A minibinder against a Bacteroidota DUF4252 protein

The binder covered a surface made of loops on its target, a DUF4252 domain-containing protein from Bacteroidota. Acidic and basic side chains lay there among aromatic and other nonpolar ones. Every structure and binding outcome described here was predicted by computation, and none was measured.

Target sequence: MKKLVTIGFLISLIACNQNKSSEKTDSEKENTKEVINAMLSKMYVGDRESKYPLKDTLLFSKEIVALNTKCDSITTLDTKRIANSNSPSDKPLLREGSSVSSLYEGVTDYKINKINDNGKNIEVLVTLSNKFYKDQKPWNERIILITEGGLKIDDIYFDQNLASASSLKNNLRTFSQQKIQ

Starting binder, 74 residues: GSIIYYWDDAKRQFVRVPEAEATEEQVAKSRRDALRILAEIDAGKLADFAPDELAFIRMLAERTLDVLERRDAR

Folding the sequences together gives this model.
Amino acid sequence: MKKLVTIGFLISLIACNQNKSSEKTDSEKENTKEVINAMLSKMYVGDRESKYPLKDTLLFSKEIVALNTKCDSITTLDTKRIANSNSPSDKPLLREGSSVSSLYEGVTDYKINKINDNGKNIEVLVTLSNKFYKDQKPWNERIILITEGGLKIDDIYFDQNLASASSLKNNLRTFSQQKIQ
Amino acid sequence: GSIIYYWDDAKRQFVRVPEAEATEEQVAKSRRDALRILAEIDAGKLADFAPDELAFIRMLAERTLDVLERRDAR
């Protein structure tokens, strides 16, 4: 009796590997979702606790961190200018409310509805709520992830019924272009 | 822009008003309500709210007073 089962087994393993190369496995999708969930939790908790999540280079892209640094610098410089002016009680150029959500008061709860990998980036559709605002309906946002040595948040598209800015990145760019003179 | 809040007794929550659009009556009510609510929290009179909800209510009251202090100085 010849045992030829080994060749069939190896061929099956090769075929499985080739099929895997074209599409994410269930295990890889679950790992990605776990990473994304940890990132969003850190962002919303950090925002709610005034931990300045836009400074976190492990959470946000280099572009977002750089834009945030420029915005903070503008506020710092304008605050110093006003303190030394004839009107030291004037309001400086500053950002107020949640930096990472459509709602000024921030987010208490989120739900990941869908994760879309379009080959260029990953789009995460979320439903957000604030449980302490009884009449505030839940709202939706779209979070953009890119790969920069790991997954990073590169933008957040806001609910236009709640926010005047179209996105986090656009909001930061607009603020960063303000003049102190 | 900046947001201030006044207390709605029927809803038992703060209601937002954009500071730039606030009337003098809304400013006065927002100031009174923020001061009253902070005092009631400190006195333990709002104990039917959970601690995390009290923290949120306190935050809105404090934000209101901060905005109004800057407004008054202008």

In the starting model, the binder's first two strands reached target Y104, E105, K134 and D135. Its second helix ran from target K131 and F132, past E105 and Y104, to S89 and E96. Each mutant was made from the best design so far, the running best, and compared with it. Substitutions always refer to binder positions.

The first mutant changed R to W at position 70, late in the second helix, and predicted binding improved greatly. The arginine had formed a salt bridge with target E96. The tryptophan gave that up and lay against target K91, P92 and L94. Proline, leucine and the hydrocarbon stem of lysine all offer nonpolar surface, and covering it with a broad ring was probably worth more than the ion pair. This mutant became the running best.

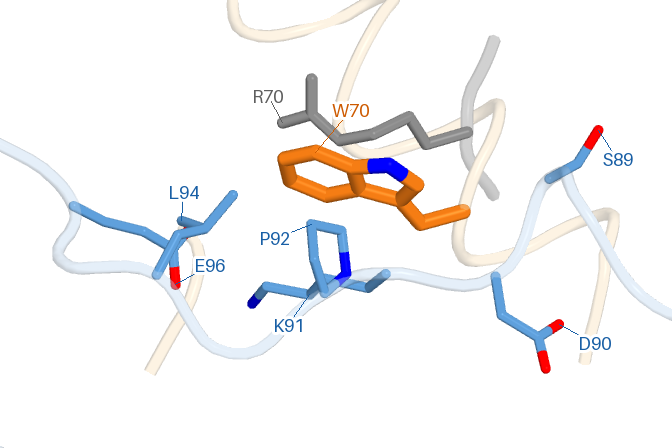
R to W at position 70 near target K91, P92, L94 and E96, with the old side chain in gray, the new one in orange and target residues in blue. Only one of the repeated predictions is pictured each time, with dashes for its possible hydrogen bonds; the discussion ignores those that don't recur across predictions.

The effect of Q to R at position 13, on the second strand, was predicted to be neutral. A hydrogen bond to target D135 became a salt bridge, and binder R16 gained a hydrogen bond to target Y133. However, binder K11 lost its own bridge to D135, so one cation may simply have replaced another. The substitution was not kept.

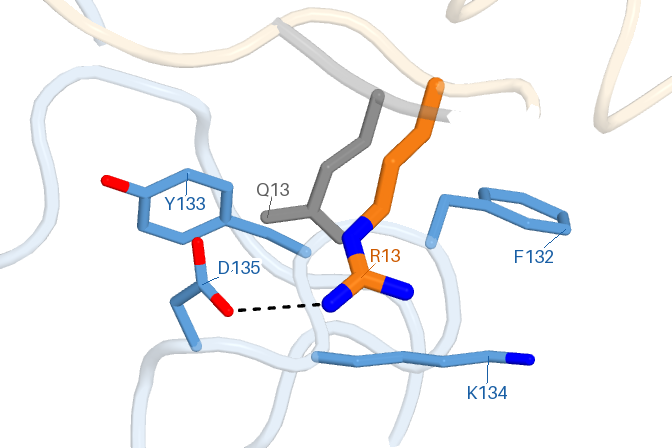
Q to R at position 13, with target F132, Y133, K134 and D135.

The mutant with D to F at position 52, in the second helix, was predicted to bind far less avidly than the running best. The aspartate had touched target F132 and paired with target K131. The phenylalanine touched both but could form no salt bridge, and binder F56 gained contact with target Y133. Extra nonpolar surface apparently could not replace a small acid beside that lysine, and D52 stayed.

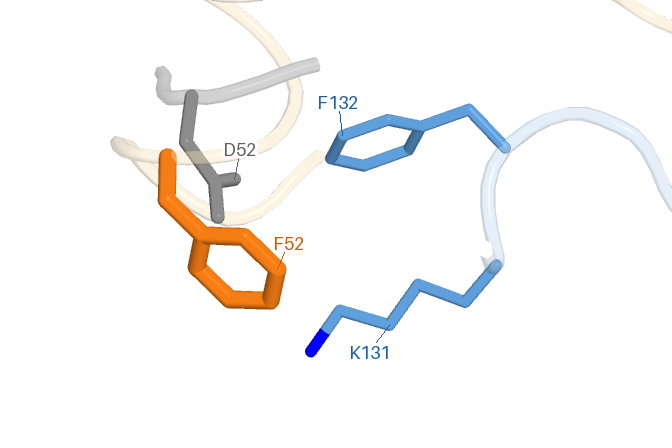
D to F at position 52, with target K131 and F132.

With S to N at position 2, I to V at position 3 and W to L at position 70, the target was expected to be held far more weakly. Binder S2, in the opening loop, had hydrogen-bonded to target K91 and E96, while I3, on the first strand, had rested against target Y104. None of the replacements kept a lasting contact, and binder A73 left target S89. Valine and leucine may have been too short to reach, but the loss could not be assigned to one substitution. The mutant was dropped.

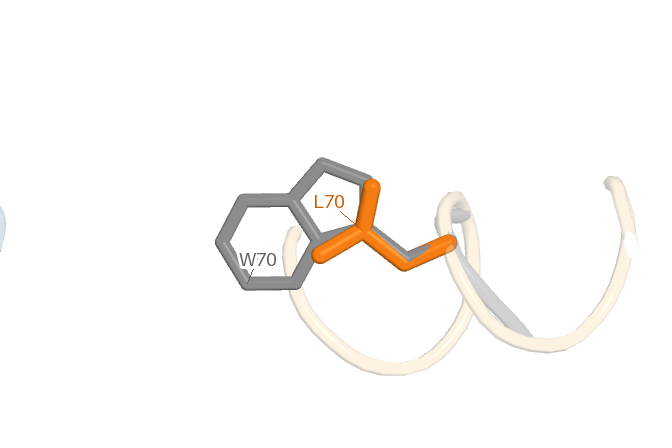
W to L at position 70, with the old binder laid onto the new pose and no target residue near enough to be drawn.

Next to the running best, the mutant with Y to H at position 5, F to M at position 14 and V to R at position 15 bound better in the prediction. On the first strand, histidine kept the tyrosine's contact and hydrogen bond with target E105 and also touched target Y104. On the second, position 14 only grazed target Y133 either way, while R15 formed a salt bridge with target D135 where valine had made no lasting contact. Binder R16 also gained a backbone hydrogen bond with target Y133, and binder L60 met E105. The credit could not be divided, and all three substitutions were carried forward.

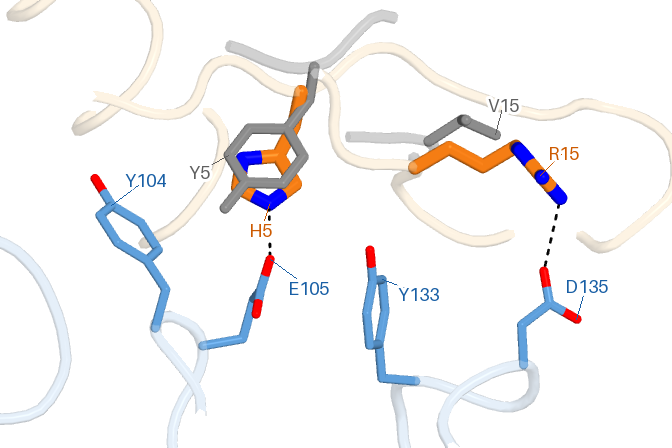
Y to H at position 5 and V to R at position 15, with target Y104, E105, Y133 and D135.

Changing Q to D at position 13, R to E at position 16 and F to I at position 56 made the modelled binder far less sticky. Binder Q13 had hydrogen-bonded to the backbone of target K134, R16 had engaged target E105 and Y133, and F56, in the second helix, had lain against target E105, N130 and F132. The mutant could not be placed reliably, so its contacts were unknown. New acids near target E105 and D135 could have been repelled, and losing the ring could also have mattered. It was discarded.

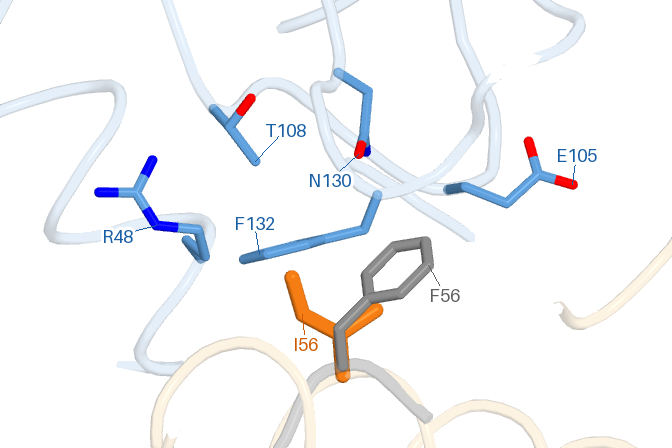
F to I at position 56, laid onto the earlier design's pose, with target R48, E105, T108, N130 and F132.

When Q to R at position 13 was tried on the current running best, predicted binding improved. The arginine exchanged a hydrogen bond to the backbone of target K134 for a salt bridge with target D135, and binder K11 again lost its bridge. The contacts did not explain why much the same trade had been neutral before, although the neighbors now included M14 and R15. A substitution's value can depend on its background, and this time it was kept.

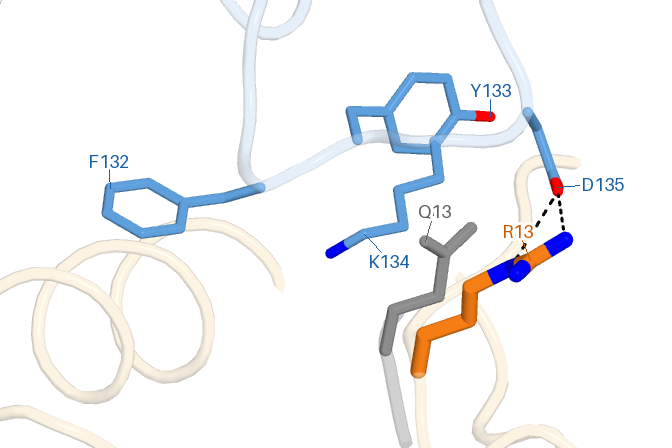
Q to R at position 13, with target F132 through D135.

The combined effect of H to Y at position 5, M to R at position 59 and W to R at position 70 was a large reduction in predicted binding. Tyrosine kept target E105 but lost Y104. Position 59, in the second helix, went from brushing target E105 to hydrogen-bonding with the backbone of target R48. Binder R70 still touched target K91 and regained the bridge to E96, but left L94, and binder R16, F56 and L60 each lost a contact. The new polar links seemingly did not repay these losses, and the mutant was set aside.

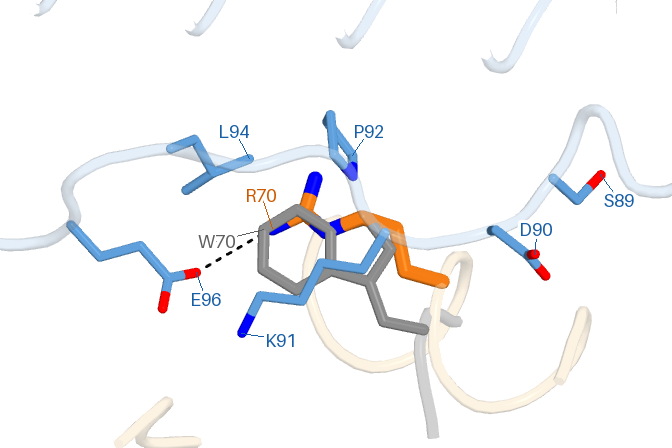
W to R at position 70, with target S89, D90, K91, P92, L94 and E96.

The mutant with L to E at position 60, in the second helix, was expected to bind much less avidly. Both side chains touched target E105, so the substitution set one carboxylate against another, a likely source of repulsion. Nearby contacts shifted too: binder H5 moved from target Y104 to Y133, and binder D52 lost target F132. The leucine was retained.

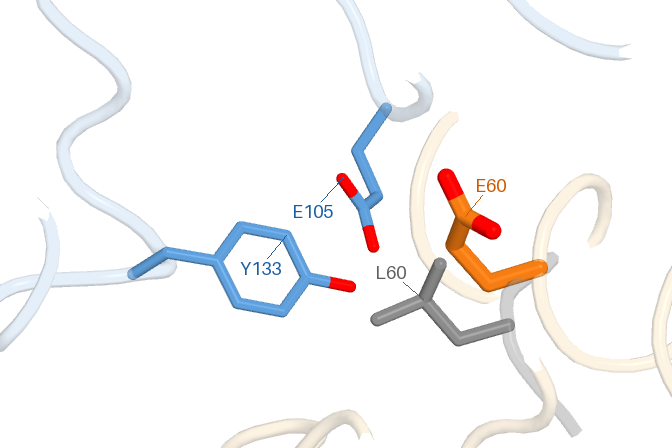
L to E at position 60, with target E105 and Y133.

Were R to G at position 13 adopted, the target would be held more weakly, according to the prediction. Glycine, with no side chain, lost the salt bridge to target D135, and the return of binder K11 to that acid did not make up for it. Glycine also tends to loosen strands, which may have contributed. R13 stayed.

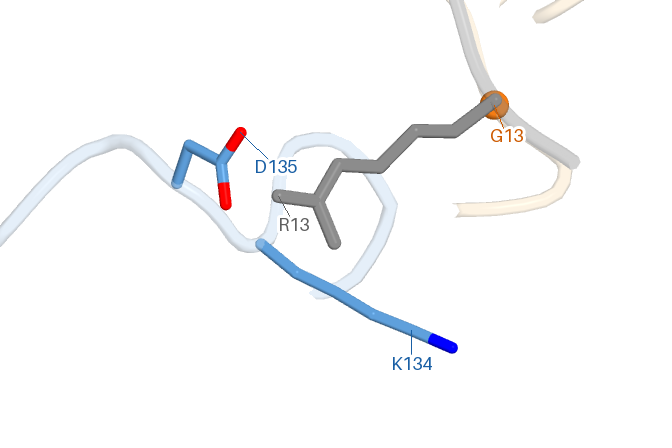
R to G at position 13, with target K134 and D135.

Compared with the running best, F to A at position 56 gave far worse computed binding. The ring had spanned target E105, N130, F132 and Y133, whereas alanine reached only F132. This suggested that the phenylalanine filled a space between two target loops that a methyl group left mostly empty. The substitution was rejected.

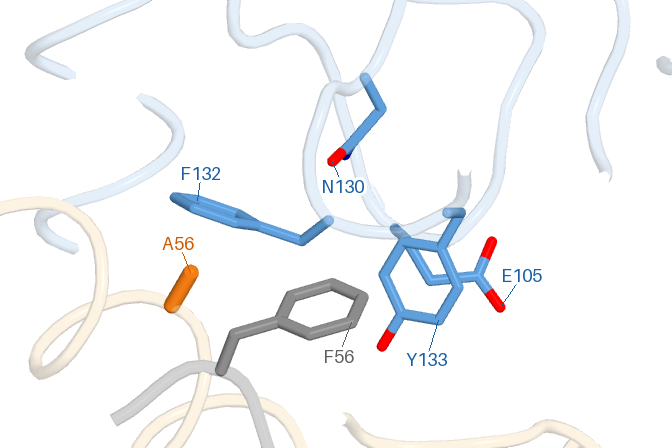
F to A at position 56, with target E105, N130, F132 and Y133.

Together, G to L at position 1, F to L at position 56 and L to K at position 60 rendered the binder far less sticky in the model. The terminal glycine had only skimmed target E96, while binder F56 and L60 had both leaned on target E105. No trustworthy pose emerged, so nothing showed whether lysine could pair with that acid or which substitution did the harm. None was kept.

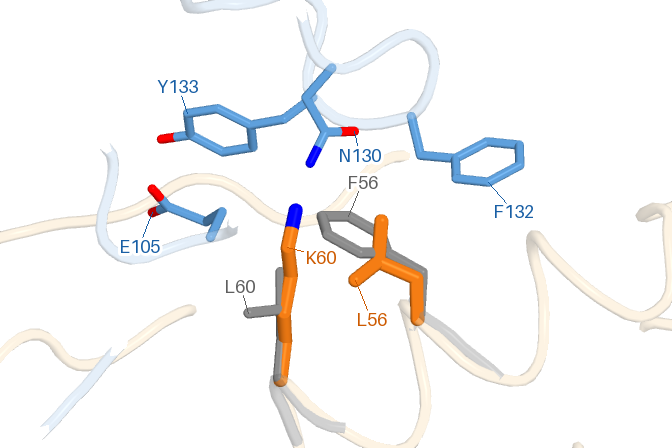
F to L at position 56 and L to K at position 60, laid onto the earlier design's pose, with target E105, N130, F132 and Y133.

With W to R at position 70 alone, predicted binding suffered greatly. The arginine bridged to target E96 and touched L94 but lost K91. This reversal supported the inference that the site favored a broad ring over a salt bridge, and it could account for much of the loss in the earlier triple mutant containing R70. W70 remained.

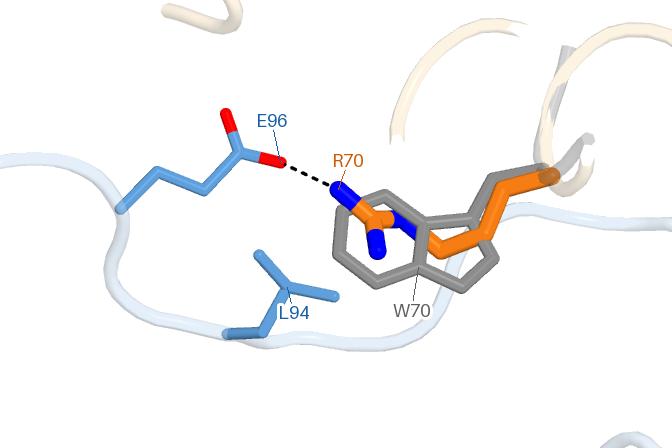
W to R at position 70, with the old binder laid onto the new pose and target L94 and E96 drawn.

The effect of R to V at position 63, in the second helix, was a reduction in predicted binding. The arginine had lain along target G97 and Y104 and hydrogen-bonded to the backbone of Y104. Valine kept only a nonpolar contact with Y104, and binder H5 lost that residue. The position seemed to need both reach and a hydrogen bond donor, and R63 was kept.

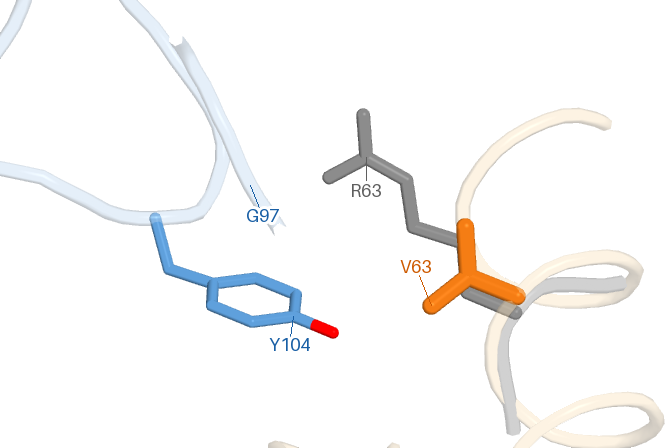
R to V at position 63, with target G97 and Y104.

The mutant with F to L at position 56 alone was predicted to bind less avidly, though the drop was smaller than with alanine. Leucine held target E105 but lost N130, F132 and Y133. The binder's strand contacts also rearranged, with K11 replacing R15 at target D135. Leucine's bulk probably did part of the job of the flat ring. It was not adopted.

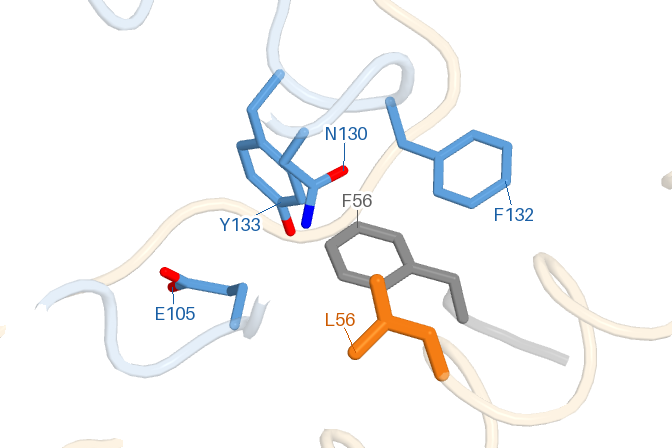
F to L at position 56, with target E105, N130, F132 and Y133.

The best design overall therefore carried Y to H at position 5, Q to R at position 13, F to M at position 14, V to R at position 15 and R to W at position 70. Its interface was modelled with confidence, and it was predicted to bind far better than the starting design.

Final binder: GSIIHYWDDAKRRMRRVPEAEATEEQVAKSRRDALRILAEIDAGKLADFAPDELAFIRMLAERTLDVLEWRDAR

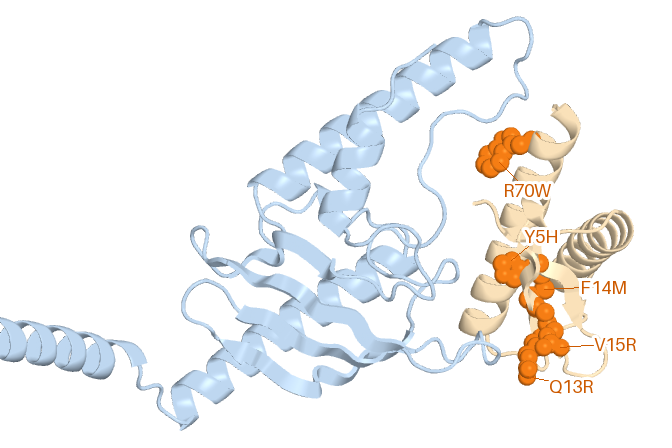
The whole final complex, with the target in pale blue, the binder in pale orange and side chains that differ from the start as orange spheres.

For this target, the predictions favored large aromatic side chains at two places on the binder's second helix: W70 against target K91 and L94, and F56 across target E105, N130, F132 and Y133. They also preferred a small acid at position 52 near target K131, leucine over an acid at position 60 beside target E105, and a long hydrogen bond donor at position 63 by target Y104. On the strands, the favored design presented R13 and R15 to target D135, R16 and H5 to target E105, and I3 to target Y104, with S2 just ahead of them bonding to target K91 and E96. Of these, only position 13 was tested alone. The changes to avoid, by these predictions, were shrinking the aromatic anchors or R63, trading W70 for a salt bridge, putting a bulky ring at position 52, stripping the side chain from position 13, and placing negative charge against target E105.